Target, an Rrf2 family transcriptional regulator from Bacteroidales: MLTNPTRYGLIACRYLAWGWHYGVWLNAPEIAERYRINVRALSPALLRLVQAGILHSRVGGPKPGYMLSRDPAEIPMLEVVRALEGTFRMDCCRTVLPNVQCQCEADNCRVCGVFRDILDELRSRLSGVSLEDHAATEEFLPTYWGGGKILQTNKIEYLV

Starting binder, a helical minibinder of 84 residues: GEIERLEKEALEIAEETLEKLVELEEKAKNSSRELKREIYAYFREVRYYADVVMEGGLSEKELREIIKILKQLKREVEEMLRAL

The two are predicted to dock like this:
Amino acid sequence: MLTNPTRYGLIACRYLAWGWHYGVWLNAPEIAERYRINVRALSPALLRLVQAGILHSRVGGPKPGYMLSRDPAEIPMLEVVRALEGTFRMDCCRTVLPNVQCQCEADNCRVCGVFRDILDELRSRLSGVSLEDHAATEEFLPTYWGGGKILQTNKIEYLV
Amino acid sequence: GEIERLEKEALEIAEETLEKLVELEEKAKNSSRELKREIYAYFREVRYYADVVMEGGLSEKELREIIKILKQLKREVEEMLRAL
């Protein structure tokens, strides 16, 4: 089952896909408010997505925030999941001690085989869905401007 | 000063163009995917120049060039609106 950080990251990428299409930078409070999620849980997920190169962050200028680094149609959902779950490629069931290579390949271990099959299917499914596909339903996004404040905010910051 | 005036002019053109893009998007609701993505590309380009102007540090010459670009984008969006 996906962890809560991964779920927050995937939810955020829906709004970030919208932002990318319209050239809008989004900060963590805006994303959290829109989806009624905990900003303290969301912010570390966004940072990890920046570290993975999925997001750009802008700390200065007229509107600090996050934006997808490229077209959401070119970003598979698997890339987001791998960035937030850490290693998603598993050769064993994770029962061996750290830094010890599992003998499952040498011993034809059926427990690892079952887990590998499940993870391979999950990996396949997640690689077949882009962030564009993930963000396709308008039910989760407001109308384009959600109140039409883009340039008003910019003008205020510009004049200061 | 002159730079602040040009920055204000550039942002006004950008805002007007974005308003027209919202209208264009609504009219293009049932249109092809290619047209919708073209409209998105206009949103991104206009927003990019608005952000560059708002960040500041541009010369008078650079601002006049951006104003020319924004005016051209506005004309293109207006033309697309008339076609729908």
């Amino acid at each position: 089952m996906l962890t809560n950080p991964t779920r927050y990251g995937l939810i955020a990428c829906r709004y970030l896909a919208w932002g990318w299409h319209y050239g809008v930078w989004l900060n963590a409070p805006e994303i959290a408010e829109r989806y009624r999620i905990n900003v303290r849980a969301l912010s570390p997920a966004l940072l990890r997505l920046v570290q993975a190169g999925i997001l750009h962050s802008r700390v200065g200028g007229p509107k600090p925030g996050y934006m997808l680094s490229r077209d959401p149609a070119e970003i598979p959902m698997l890339e987001v999941v791998r960035a937030l779950e850490g290693t998603f490629r598993m050769d064993c069931c994770r029962t061996v001690l750290p830094n010890v290579q599992c003998q499952c390949e040498a011993d034809n271990c059926r427990v690892c085989g079952v887990f590998r099959d499940i993870l391979d299917e999950l990996r396949s499914r997640l690689s077949g869905v882009s962030l564009e596909d993930h963000a396709a339903t308008e039910e989760f996004l407001p109308t384009y401007w959600g109140g039409g404040k883009i340039l008003q905010t910019n003008k205020i910051e510009y004049l200061v | 000063g002159e730079i602040e005036r040009l920055e204000k002019e550039a942002l006004e053109i950008a805002e007007e163009t974005l308003e027209k893009l919202v209208e264009l998007e609504e009219k293009a609701k049932n249109s092809s995917r290619e047209l919708k993505r073209e409209i998105y590309a206009y949103f991104r380009e206009v927003r990019y120049y608005a952000d560059v102007v708002m960040e500041g540090g541009l010369s008078e010459k650079e601002l006049r060039e951006i104003i020319k670009i924004l005016k051209q984008l506005k004309r293109e969006v207006e033309e697309m609106l008339r076609a729908l």

The site combined a patch around the target's W20, H21, Y22 and G23 with its strand residue R58, nearby P62, the acidic D71 and E132, and a tail bearing W145 and L151. The binder met it with helices 1 and 2. Every structure and binding effect described here was predicted by computation, not measured.

## Candidate 1

R37I and Y40T altered binder helix 2, where R37 formed salt bridges with the target's D71 and E132, and Y40 lay against its H21 and Y22. The pair was predicted to weaken binding severely. No reliable pose emerged, perhaps because a charge pairing and a broad aromatic surface disappeared together.

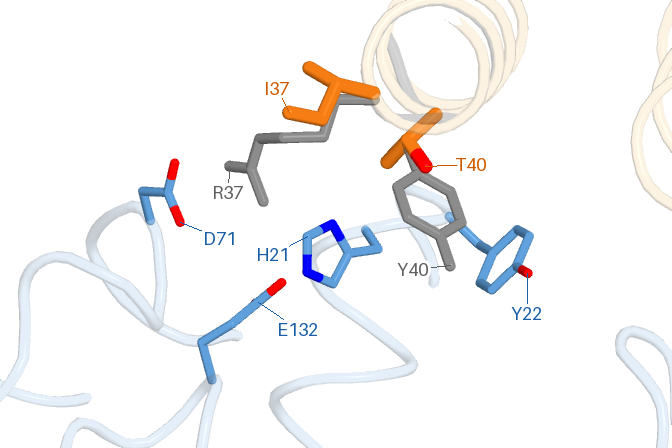
Y40T and R37I overlaid on the earlier pose near target H21, Y22, D71 and E132, with old side chains gray, new ones orange and target residues blue. Here and below, any dashes link polar atoms that lie close in one sampled model; some don't hold up in repeat predictions, and the text doesn't count them.

## Candidate 2

E4Y, E7A, R37K and E55L replaced two binder glutamates without steady contacts, the bridging R37, and E55, which grazed target P62. The set was expected to hurt. Y4, A7 and L55 only brushed the target, while K37 held neither salt bridge. Lysine keeps the charge but may lack the reach and forked tip needed to engage both carboxylates.

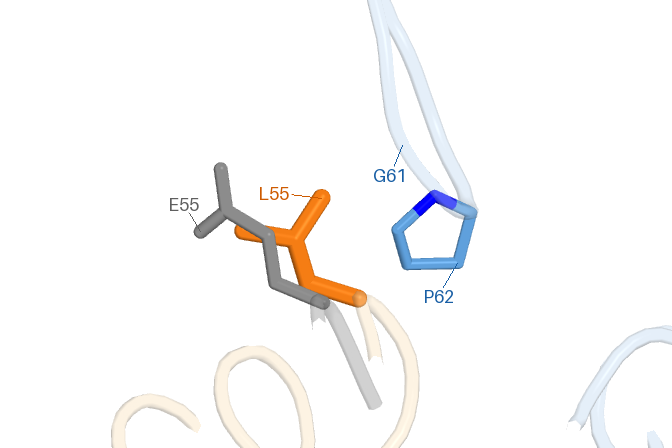
E55L beside target G61 and P62.

## Candidate 3

L18F enlarged a helix 1 leucine resting on target W145 and L151, and R37I removed the arginine paired with target D71 and E132. Predicted binding weakened sharply, and the binder could not be placed with confidence. The missing charge was a suspect again, although phenylalanine might also have crowded the target's tail.

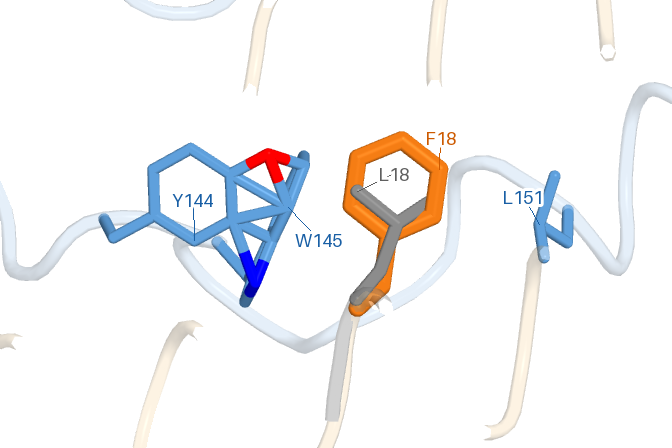
L18F overlaid on the earlier pose near target Y144, W145 and L151.

## Candidate 4

V22A, E25R, R47N and D51S came together. Binder V22 had touched target W145, E25 had hydrogen-bonded to target Y22, R47 had lain on G23 and I150, and D51 had paired with R58. The combination was predicted to weaken binding.

In a shifted pose, R25 kept the hydrogen bond and N47 made one to the backbone of target Y22. However, A22 lost its contact and S51 could not replace the salt bridge, losses that probably outweighed the gain.

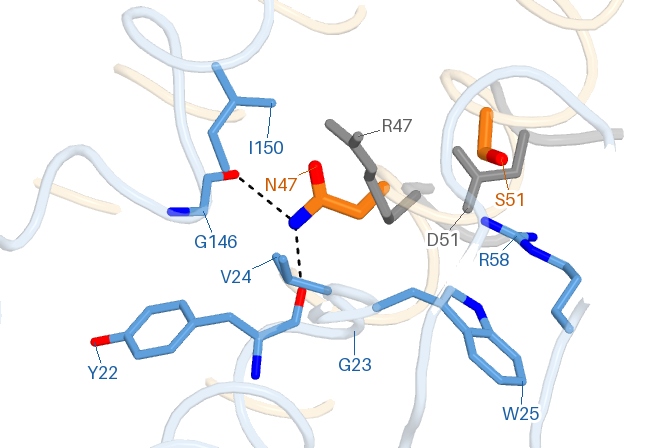
R47N and D51S near target Y22, G23, R58 and I150.

## Candidate 5

Y40F removed the hydroxyl from the binder ring lying on target H21 and Y22, while E45K reversed a charge with no steady target contact. This pair was expected to help, and it became the running best. F40 kept the same partners and K45 gained none, so the contacts did not explain the improvement. They did suggest that the ring sufficed without its hydroxyl.

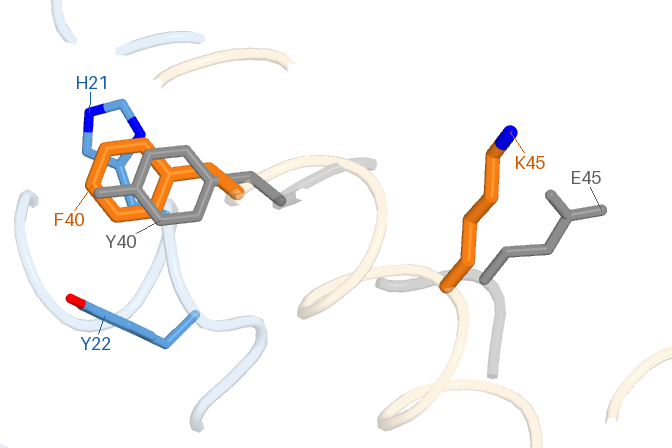
Y40F and E45K, shown with target H21 and Y22.

## Candidate 6

E15K, L18M, R44Q and A50L spanned both contacting helices. In the running best, E15 and L18 touched target I150, with E15 also bonding to its backbone. R44 lay on target W20 and H21, and A50 had no steady partner. The mutations were predicted to weaken binding greatly, leaving no dependable pose. Disrupted contacts or added bulk at position 50 could have been responsible.

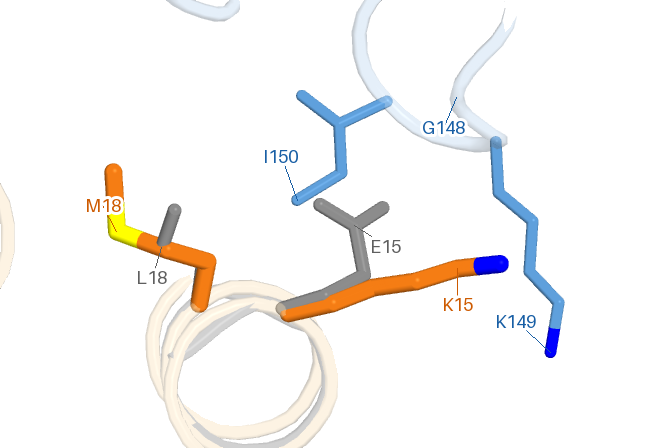
E15K and L18M overlaid on the earlier pose near target G148, K149 and I150.

## Candidate 7

E25W, F40S and F43D changed three binder residues that touched target Y22, with F40 also covering H21. The expected effect was to hurt badly, and no credible complex formed in the model. Exchanging two phenylalanines for small polar side chains probably stripped the target's rings of their cover, which a tryptophan at position 25 did not make good.

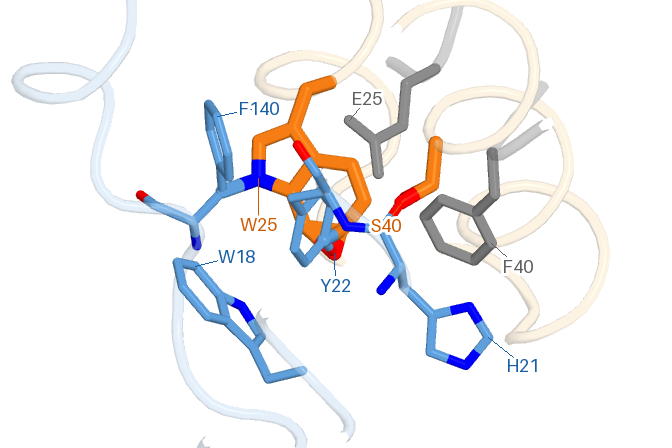
E25W and F40S near target W18, H21, Y22 and F140.

## Candidate 8

E15M, E19M and E25M replaced three glutamates on helix 1. E15 had hydrogen-bonded to the backbone of target I150 and E25 to target Y22, while E19 had no steady contact. Predicted binding was essentially unchanged, and the running best stayed. The pose moved, with M15 settling on target L159, M19 remaining free and M25 grazing Y22. New nonpolar contact may have offset the lost hydrogen bonds.

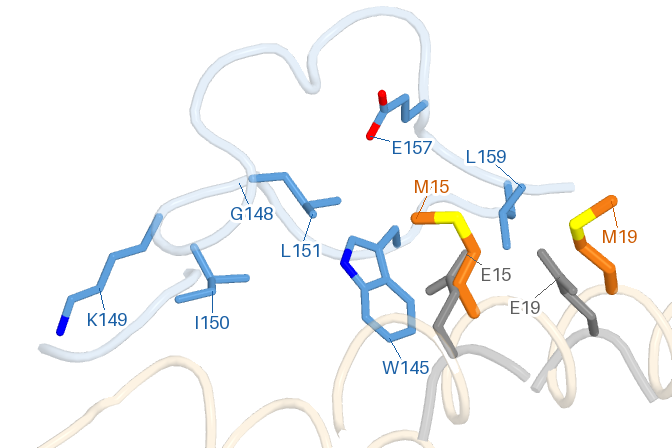
E15M and E19M near target W145, I150, L151 and L159.

## Candidate 9

R44K, M54I and E55L lay along helix 2, where R44 rested on target W20 and H21, M54 on P62, and E55 on G61. Together they were expected to hurt considerably. All three replacements kept those partners, so the contacts offered no explanation. One possibility was that lysine's tip suited the target's rings less well than arginine's flat guanidinium group.

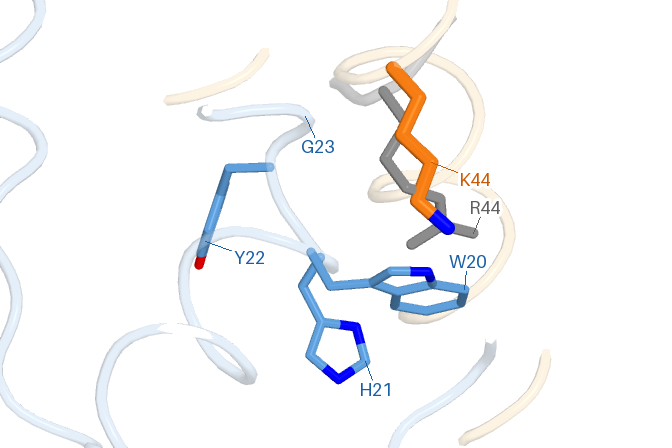
R44K beside target W20, H21, Y22 and G23.

## Candidate 10

E15M, E25V, F40Y and F43R altered the binder glutamate bonded to target I150 and the three residues gathered around target Y22. A large weakening of binding was predicted, with no trustworthy pose. Methionine at 15 and tyrosine at 40 had both appeared in well-placed binders, so suspicion fell on the shortened side chain at 25 and the charge at 43.

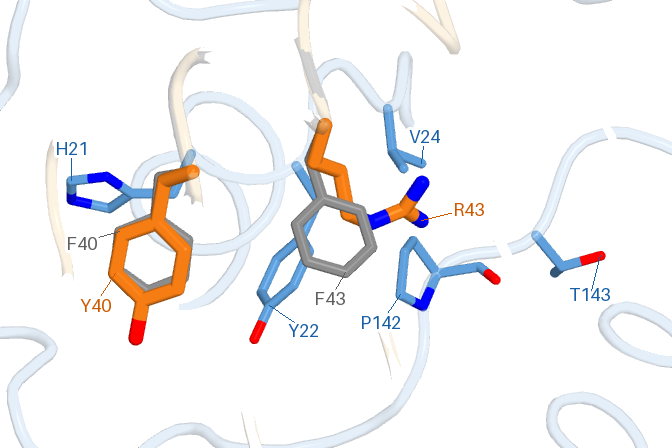
F43R and F40Y overlaid on the earlier pose near target H21, Y22 and V24.

## Candidate 11

E25M and R47N changed binder residues touching target Y22 and G23, respectively, while S32P in a loop and L35I in helix 2 changed residues without steady contacts. The four were predicted to strengthen binding and were carried forward.

As the pose shifted, M25 met target P142, and N47 bonded to the backbone of target Y22 while still touching G23. Binder R44 gained a hydrogen bond to the backbone of target H21. Closer pairing with this backbone plausibly contributed, but no mutation was isolated, and N47 had also been part of the weaker-predicted candidate 4.

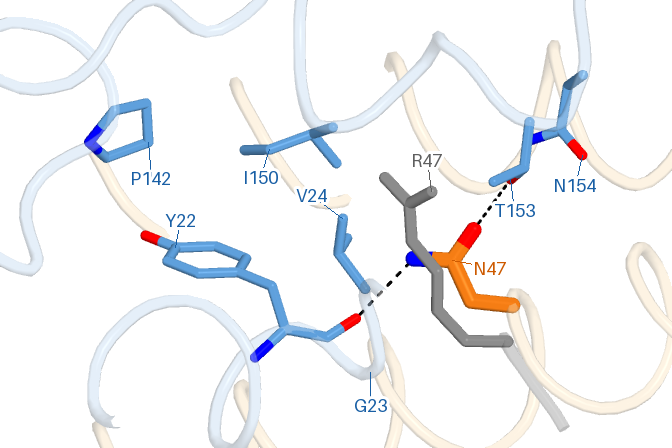
R47N near target Y22, G23 and V24.

## Candidate 12

K8F, F43E and D51S replaced a binder lysine without steady contacts, the ring on target Y22, and the aspartate paired with target R58. They were expected to hurt heavily, and the model found no convincing pose. Charge had again displaced the ring at 43, and losing the salt bridge may have compounded the damage.

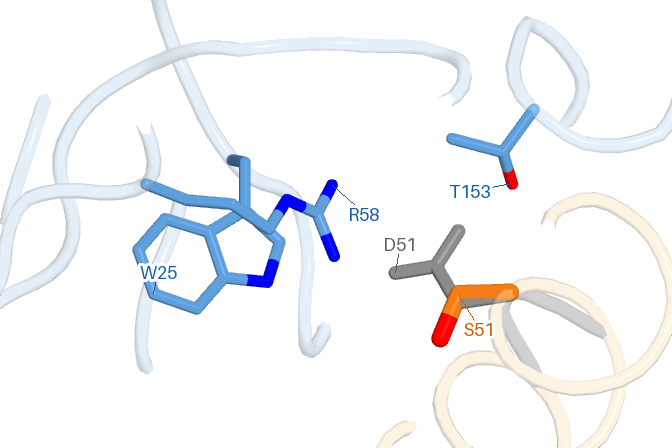
D51S overlaid on the earlier pose near target W25, R58 and T153.

## Candidate 13

L11K and E15R changed binder residues that grazed target L159 and N154, respectively, while N47I replaced the amide bonded to the backbone of target Y22. This set was predicted to weaken binding substantially. In the altered pose, K11 still grazed L159 and R15 reached I156, but I47 only skimmed the target and binder R44 lost G23. Isoleucine's side chain cannot hydrogen-bond, which probably loosened the hold on this backbone.

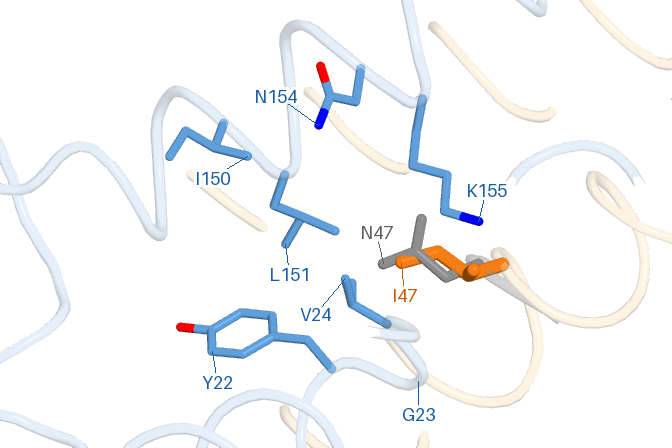
N47I near target Y22, G23 and V24.

## Candidate 14

L18I reshaped a binder leucine lightly touching target I150, and F43K replaced the ring against target Y22. The pair was expected to hurt severely and gave no reliable pose. Aspartate, arginine, glutamate and now lysine at 43 had all accompanied this result. Although none was tested alone, the pattern suggested that the position tolerated neither sign of charge.

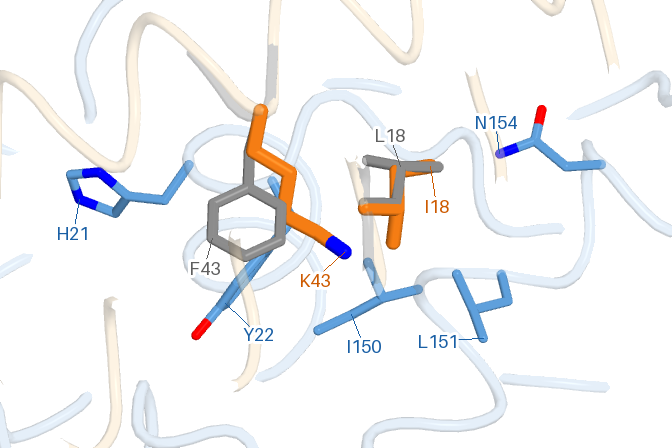
F43K and L18I overlaid on the earlier pose near target H21, Y22 and I150.

## Candidate 15

E19I, E26A and M54A replaced a binder glutamate without steady contacts, another that brushed target T143, and the methionine on target P62 and L159. The prediction was for stronger binding, making this the running best.

The pose shifted, with I19 grazing target L151, A26 meeting V160, and A54 touching P62 and G147. Binder V22 also gained target L141 and W145. Fewer charges and less bulk may have let the target's tail settle closer, though the credit could not be divided.

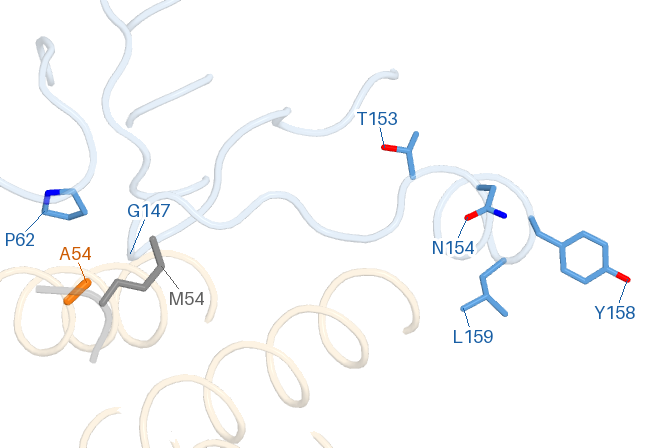
M54A near target P62, G147 and L159.

## Candidate 16

P32S, F40Y, A54E and Q72K changed two binder positions without steady contacts, 32 and 72, along with F40 on target H21 and Y22 and A54 on target P62 and G147. They were predicted to weaken binding. Y40 added target T137, but E54 only skimmed P62 and K63, and the shifted binder lost contacts with L141, W145 and L151. A long, charged side chain at 54 may have unsettled the tail.

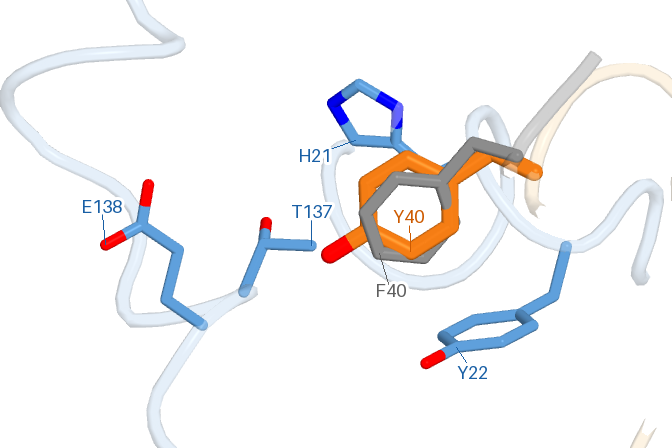
F40Y near target H21, Y22, T137 and E138.

## What the predictions favored

Candidate 15 was the best overall: GEIERLEKEALEIAEETLIKLVELMAKAKNSPREIKREIFAYFRKVNYYADVVAEGGLSEKELREIIKILKQLKREVEEMLRAL

It carried E19I, E25M, E26A, S32P, L35I, Y40F, E45K, R47N and M54A, and was predicted to bind far better than the start, with a confidently modelled interface.

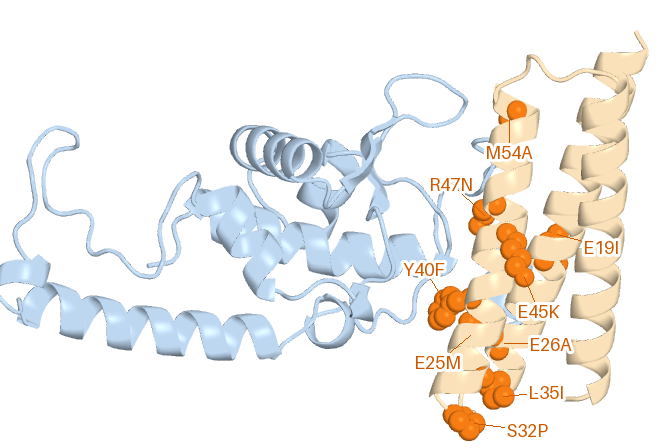
The final complex, with the target pale blue, the binder pale orange and side chains that differ from the start as orange spheres.

The predictions favored aromatic side chains at binder positions 40 and 43, covering target H21 and Y22, with F43 also reaching W145. Beside them, arginine at 44 and asparagine at 47 hydrogen-bonded to the target's backbone. Salt bridges flanked this core, from binder R37 to target D71 and E132, binder R33 to E132, and binder D51 to R58.

Toward the target's tail, the favored surface was compact and nonpolar, with binder L18 and V22 against W145, and alanines at 26, 50 and 54 meeting V160, G146 and G147, respectively. Because mutations came in groups, these preferences remained inferences. The predictions argued most consistently against charge at binder position 43 and against replacing R37 or D51, and more tentatively against small polar residues at 40, isoleucine at 47 and glutamate at 54.